# A nanobody against a Spo0A homolog, edit by edit

The target is the Stage 0 sporulation protein A homolog from a Lachnospiraceae bacterium.

Target sequence: MPVRILVIDDEKPLLHMMTDTLHRVCSKQDEIVSFSSAKELRRCEDRHFDVAFIDVRLGNISGVTFAKELLKDSPKCNIIYVTADDTVQAGIFSTRPSGYILKPYTDEEIRAELDNLRYPVSK

Starting nanobody, numbered sequentially rather than by an antibody scheme: QVQLQESGGGLVQAGGSLRLTCALSERTSRFLVTGWFRQPPGKEREFVASLGRSPSNTHYTDSVKGRFTISRDNAENTLYLQMNSLKTEDTAVYYCAALELLGGRSGRNIDYWGQGTQVTVSS

Modelled complex:
Amino acid sequence: MPVRILVIDDEKPLLHMMTDTLHRVCSKQDEIVSFSSAKELRRCEDRHFDVAFIDVRLGNISGVTFAKELLKDSPKCNIIYVTADDTVQAGIFSTRPSGYILKPYTDEEIRAELDNLRYPVSK
Amino acid sequence: QVQLQESGGGLVQAGGSLRLTCALSERTSRFLVTGWFRQPPGKEREFVASLGRSPSNTHYTDSVKGRFTISRDNAENTLYLQMNSLKTEDTAVYYCAALELLGGRSGRNIDYWGQGTQVTVSS
């Protein structure tokens, strides 16, 4: 079964960097959905995701706030936070994340996150 | 091998106070976030409070804001939850938890849990 992966980052060059990394690391059958803003979740018909790579800072809102909204529809989604800032919001723990990645990252680091998810993915 | 051990639970009247203690077998600086979860009778485990590496880096669930205070003593490797103005709905098993930062190199998160301590608030 293909894995459905969300990526959200309000900085489009960084959004493209993550999606490019995921295209190199993941199966070609996997579905990668990218948002540049939290508002795109409301427009999304299928809000069920297996994995979400979420920038901790999404413009004026926290990535933690976005993750909480996502988890309402996908309570077993594997949340992986991505940030340039090594100062970690304590609120991330409220979303039970599977991972936390500092920028810059490598393909190997992203692959390692996908190999150690908290929740099983559909097959 | 990380171990967490809670203490300080018990029976208390509504309006009272209780201080939970969590002894960690490792330095608190090893962990990205530490915190408390609780499981009320017949309900799923829910987030209560978390604390990052800085004392001011805290996050609370809405129902405990202003009543509960999370803190840490790094020299004693100890996490605390001060619970004031207790309500019957605070009755739960309280779990200490820690989220280990594996950083961008490994990309893994590992969370650790204590065995829990019962808090019962009588009216």

All structures and changes in binding described here are computed predictions, not laboratory measurements.

## The binder's loops around target F93 and R96

The first mutant, V33Y with G35I, is predicted to fall far short of the starting design. Both positions lie in the binder's CDR1, where V33 rests against target A90, I92 and F93, and G35 just grazes F93. The mutant cannot be placed on the target with confidence. Two larger side chains may crowd this hydrophobic patch, but their effects cannot be separated.

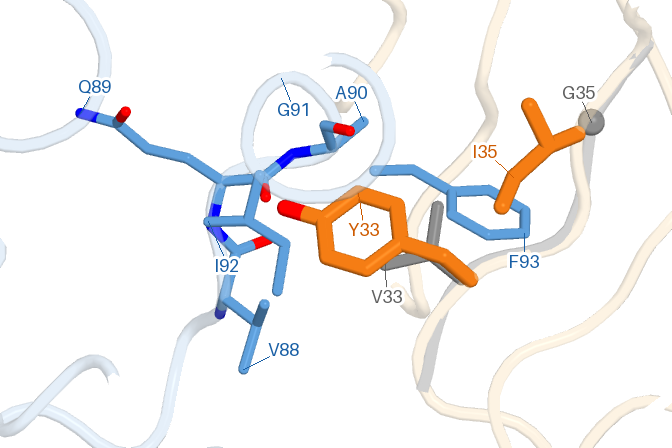
V33Y and G35I, laid onto the earlier pose near target A90, I92 and F93, with old side chains in gray, new ones in orange and target residues in blue. Each close-up shows one of several predicted models, with close polar atoms joined by dashes; a bond that most other predictions lack is treated as absent in the text.

For G35H alone, the predicted strength of binding shrinks sharply. Glycine's faint contact with target F93 gives way to a complex with no reliable arrangement. I infer that binder position 35 is useful for the space it leaves, which an imidazole ring would fill.

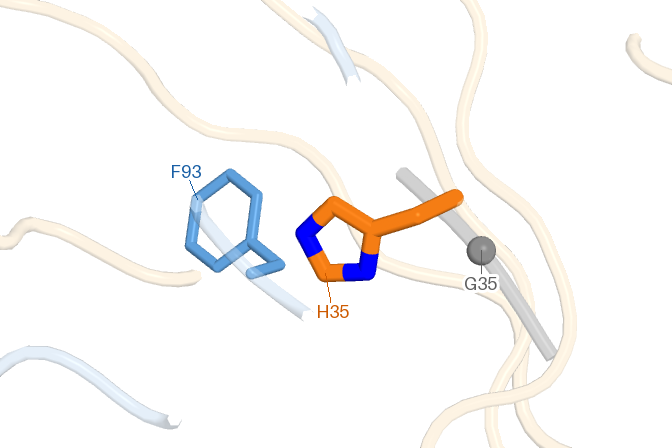
G35H beside target F93.

In this binder, A98W with G104Y greatly reduces predicted binding. Both CDR3 residues start with marginal contacts, A98 with target F93 and G104 with target E109. Aromatic rings could in principle bury more surface, but no dependable pose emerges to show what either does. The starting nanobody remains the best design so far.

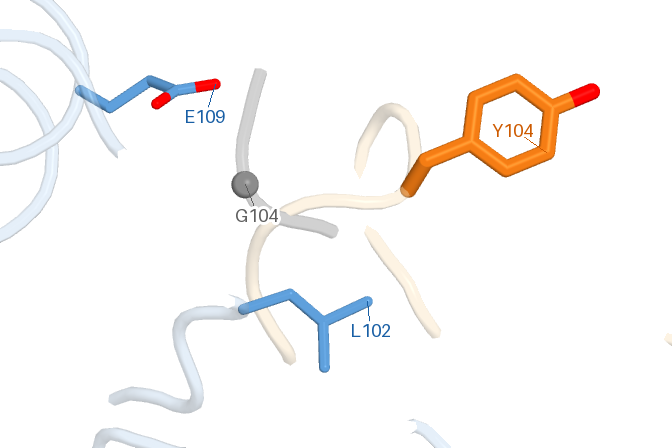
G104Y, laid onto the earlier pose, with target L102 and E109.

The expectation for L102P with D111E is stronger binding. In CDR3, neither leucine nor proline at 102 touches the target consistently. Binder E111 keeps aspartate's salt bridges to target R96 and R118, and its longer side chain also lies against R96. Nearby, binder G107 and N109 gain backbone-to-backbone hydrogen bonds with target Y100 and S98, respectively, and binder S106 meets target I101. Binder L32 loses contact with target Y100, as does binder N57 with target Q89.

Glutamate's reach or proline's stiffness could be settling CDR3 along the target's strand. Both edits are carried forward.

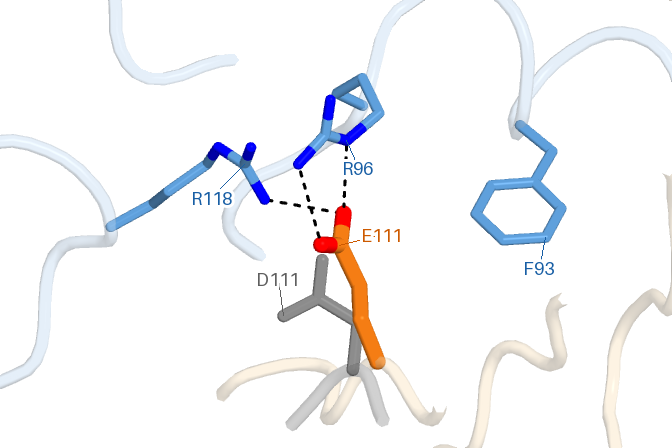
D111E with target F93, R96 and R118.

A98Y with L99G gives a much worse predicted binder than this new best design so far. In CDR3, L99 normally covers target I92 and F93, while A98 only brushes F93. The mutant has no trustworthy pose. Glycine removes a hydrophobic side chain and tyrosine adds bulk next door, and either could be responsible.

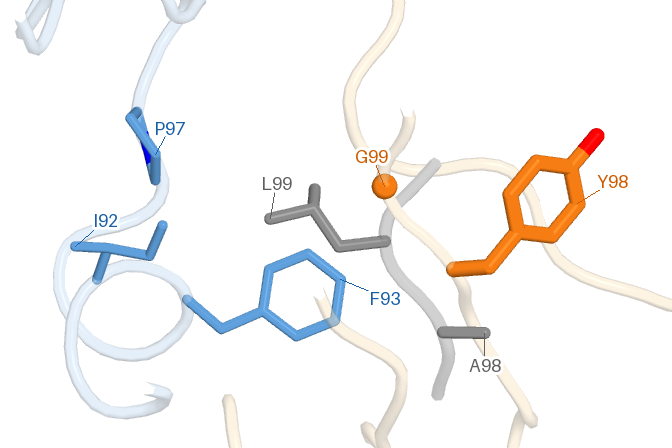
L99G and A98Y with target I92, F93 and P97.

## The CDRs along target V88 to F93

The mutant combining N57D and L99F underperforms the best design so far in the prediction. N57, in the binder's CDR2, hydrogen-bonds to the backbone of target V88 and A90. Aspartate, which lacks the amide's donor group, retains only the link to A90. Binder F99 touches target F93 but gives up I92. Binder V33 also loses target I92, and framework residues F37 and F47 come away from target F93. New contacts from binder R108 to target S98 and L117 apparently do not make up for the looser core.

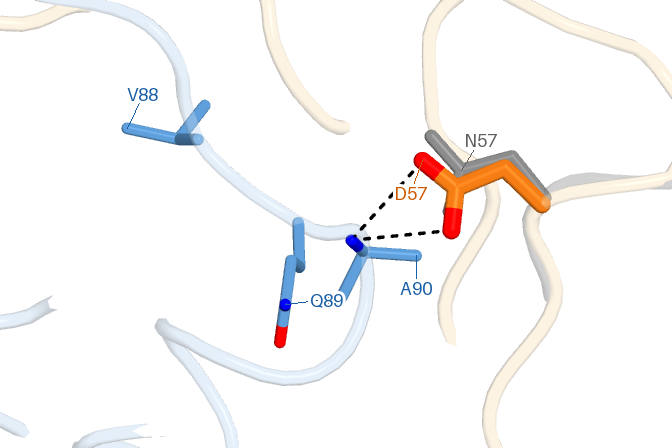
N57D with target V88, Q89 and A90, the old binder laid onto the new pose.

For the V33M mutant, computed binding weakens. Methionine keeps valine's contacts with target A90, I92 and F93 and extends to V88 and Q89. However, binder L99 loses target I92, and binder R105 loses its packing and hydrogen bond with target L102. The longer side chain seems to gain its contacts at the expense of the fit elsewhere.

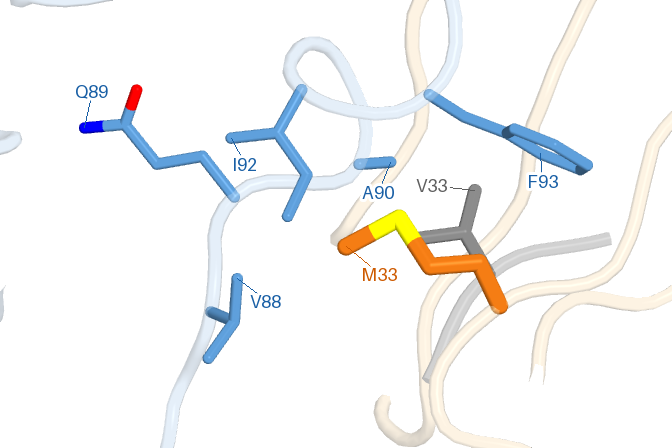
V33M among target V88, Q89, A90, I92 and F93.

Together, V33T and N57L reduce predicted binding by a wide margin. Threonine has roughly valine's shape with a hydroxyl in place of a methyl, and it holds only target F93. Leucine at binder position 57 cannot make asparagine's side-chain hydrogen bonds and merely skims target T87, V88 and A90. Binder S50, L99 and S106 also lose packing contacts, though binder L32 regains target Y100. The likely trouble is a polar group on a hydrophobic surface, a hydrocarbon facing polar backbone, or both.

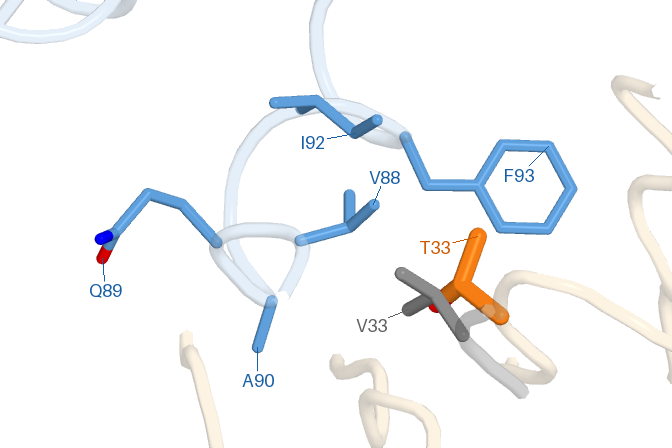
V33T with target A90, I92 and F93.

L51F with A97R is expected to weaken binding severely. Binder L51, in CDR2, hardly reaches target A90, whereas binder A97, at the start of CDR3, sits directly against target F93. No convincing pose is found. A long, charged arginine looks ill suited to that spot, although the phenylalanine may contribute too.

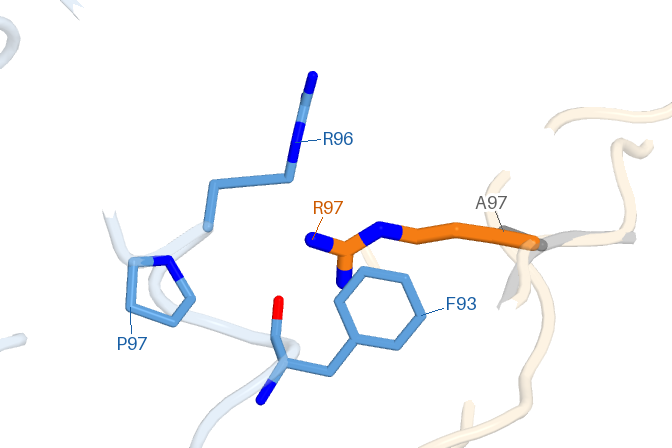
A97R, laid onto the earlier pose, with target F93, R96 and P97.

T34M with S56D makes a better predicted binder. Methionine at CDR1 position 34 only grazes target F93, as threonine does, and CDR2 position 56 has no lasting target contact before or after. The contacts do not explain the gain. Both edits join L102P and D111E in the best design so far.

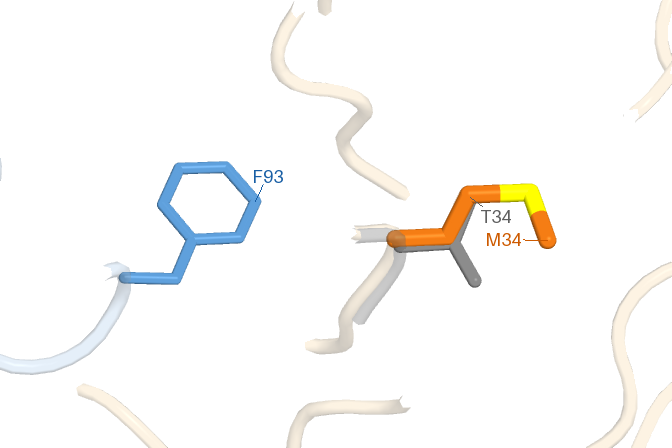
T34M near target F93.

## CDR3 and the target surface from F93 to E109

L99W is predicted to underperform that design badly. Binder L99 here contacts target F93, and tryptophan spreads across I92, F93, P97 and Y100. Meanwhile, binder V33 loses target I92, binder S106 loses its hydrogen bond to the backbone of target L102, and binder E111 no longer lies against target R96. As with V33M, the larger residue touches more but appears to displace its neighbours.

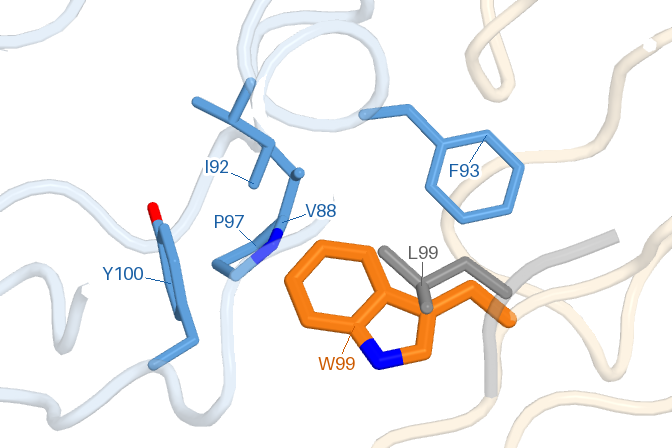
L99W with target I92, F93, P97 and Y100.

For N57F with L99R, modelled binding strength drops steeply, and the pose becomes uncertain. Phenylalanine cannot supply binder N57's hydrogen bonds to the backbone of target V88 and A90. Arginine brings a charge to where binder L99 meets target F93. Either change could account for the loss.

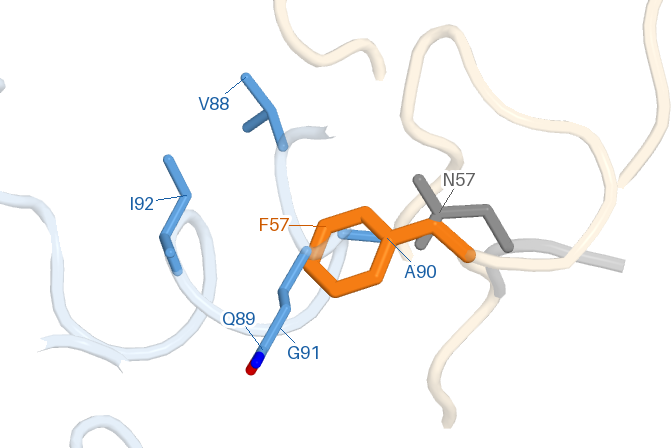
N57F, laid onto the earlier pose, along target V88 to I92.

In this binder, L99V with R105F cuts predicted binding heavily, again leaving no reliable pose. Valine shortens the side chain facing target F93. Binder R105 forms a salt bridge with target E109, leans on target L102 and hydrogen-bonds to the backbone of target L102 and P104. A phenyl ring might preserve the packing, but it has neither arginine's charge nor its donors. The share due to each edit is unknown.

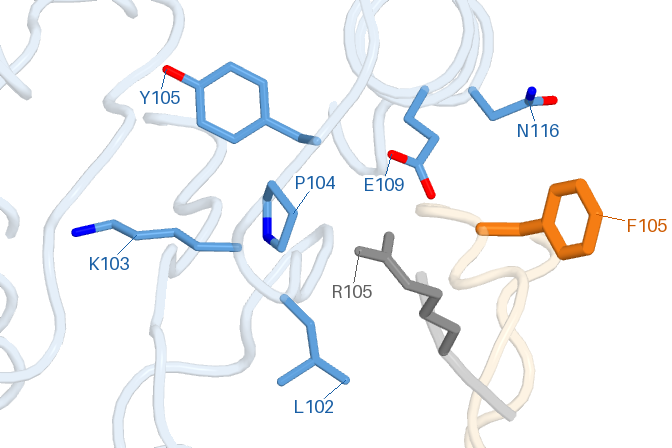
R105F, laid onto the earlier pose, with target L102, P104 and E109.

N109L is expected to strengthen binding. This CDR3 residue keeps its backbone hydrogen bond to target S98 and its contacts with S98 and G99, and as leucine it also reaches target P97 and Y100. A main-chain bond needs no side-chain amide, so leucine can plausibly retain it while offering those rings a nonpolar partner. Binder E111 shifts its packing from target R96 to R118, and binder R105 gives up a hydrogen bond to target P104. N109L is carried forward.

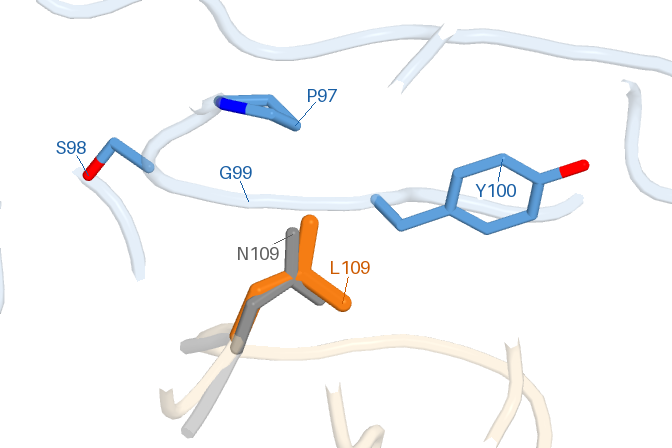
N109L with target P97, S98, G99 and Y100.

## CDR1 and CDR3 around target F93 to Y100

G35V yields a far worse predicted binder than the best design so far. Valine makes real contact with target F93, which glycine scarcely touches, and binder W113 now reaches that ring too. But binder F47 loses target F93, binder H59 loses target A90, and binder E111 stops packing against target R118. Along with the histidine and isoleucine mutants, this suggests that F93 needs the room glycine leaves.

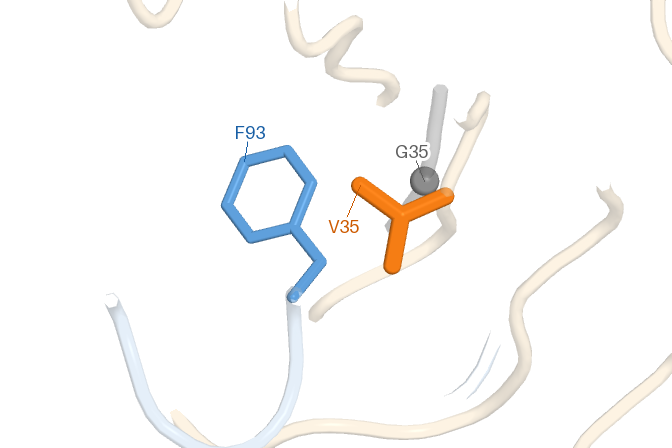
G35V beside target F93.

V33P with G107W trails the best design so far in predicted binding. Proline keeps valine's contacts with target A90, I92 and F93. Tryptophan exchanges binder G107's backbone hydrogen bonds to target Y100 and E113 for contact with target A112. Binder L109 also loses its backbone bond to target S98, and binder R105 and E111 lose some packing, while binder L101 picks up target V88. I suspect the disturbed CDR3 backbone, although neither edit is tested alone.

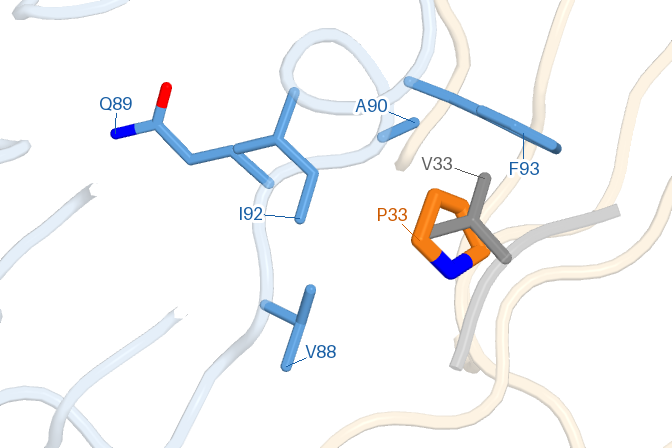
V33P with target A90, I92 and F93.

For the E111K mutant, predicted affinity falls a long way. Lysine still touches target F93, but the salt bridges to target R96 and R118 are gone, and its positive charge sits close to R118. Binder F37 and W113 also lose target R96. Gains at binder R105 and S106 do not offset what looks like an electrostatic mismatch.

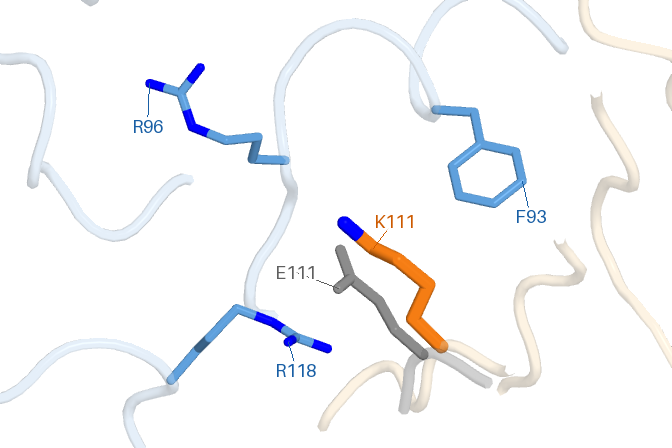
E111K with target F93, R96 and R118.

In this binder, L109Y strongly reduces computed binding. Tyrosine retains the backbone bond to target S98 and the contacts with P97, G99 and Y100, trading packing against S98 for I92. Binder R108 loses its backbone hydrogen bond to target E113, while binder R105 gains bonds to the backbone of target L102 and P104. The rigid ring may fit less comfortably than leucine, but these modest changes do not explain so large a loss.

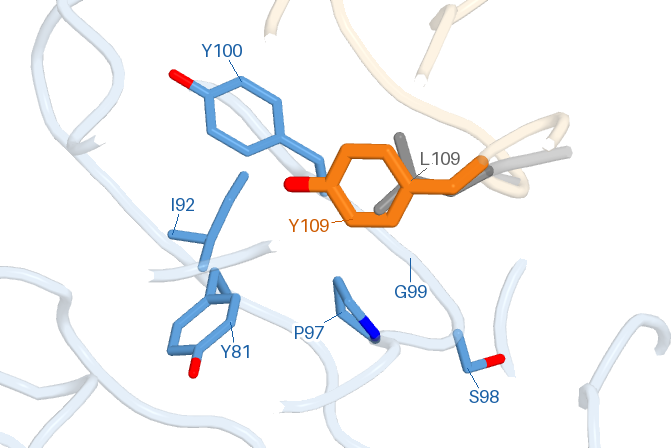
L109Y with target I92, P97, S98, G99 and Y100.

## The whole interface

The best design overall carries T34M, S56D, L102P, N109L and D111E. It has a confidently modelled interface and is predicted to bind far better than the starting nanobody.

Final sequence: QVQLQESGGGLVQAGGSLRLTCALSERTSRFLVMGWFRQPPGKEREFVASLGRSPDNTHYTDSVKGRFTISRDNAENTLYLQMNSLKTEDTAVYYCAALELPGGRSGRLIEYWGQGTQVTVSS

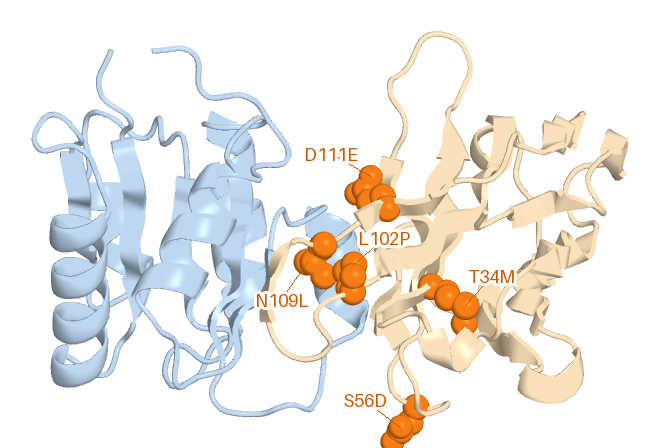
The final complex, with the target in pale blue, the binder in pale orange and the side chains that differ from the start as orange spheres.

The predictions favor a close hydrophobic fit around target F93 and neighbouring I92, supplied by binder V33, F37, F47, A97 and L99, with glycine at 35 leaving room. No mutant replacing V33 or L99 improves on them, although most include a second edit. Beside this core, target V88 and A90 offer backbone groups to polar CDR2 residues: N57 bonds to both and S50 to A90, while binder H59 bonds to target K68.

Along target S98 to Y100, the predictions favor backbone pairing with CDR3, with glycine at binder position 107 and leucine, ahead of asparagine or tyrosine, at 109. Target R96 and R118 call for an acidic residue at binder position 111, glutamate in the best design. The changes to avoid are a positive charge there, a side chain at 35, the loss of polar groups facing the target's backbone, and extra bulk at 33 or 99, where added contacts come with weaker predicted binding.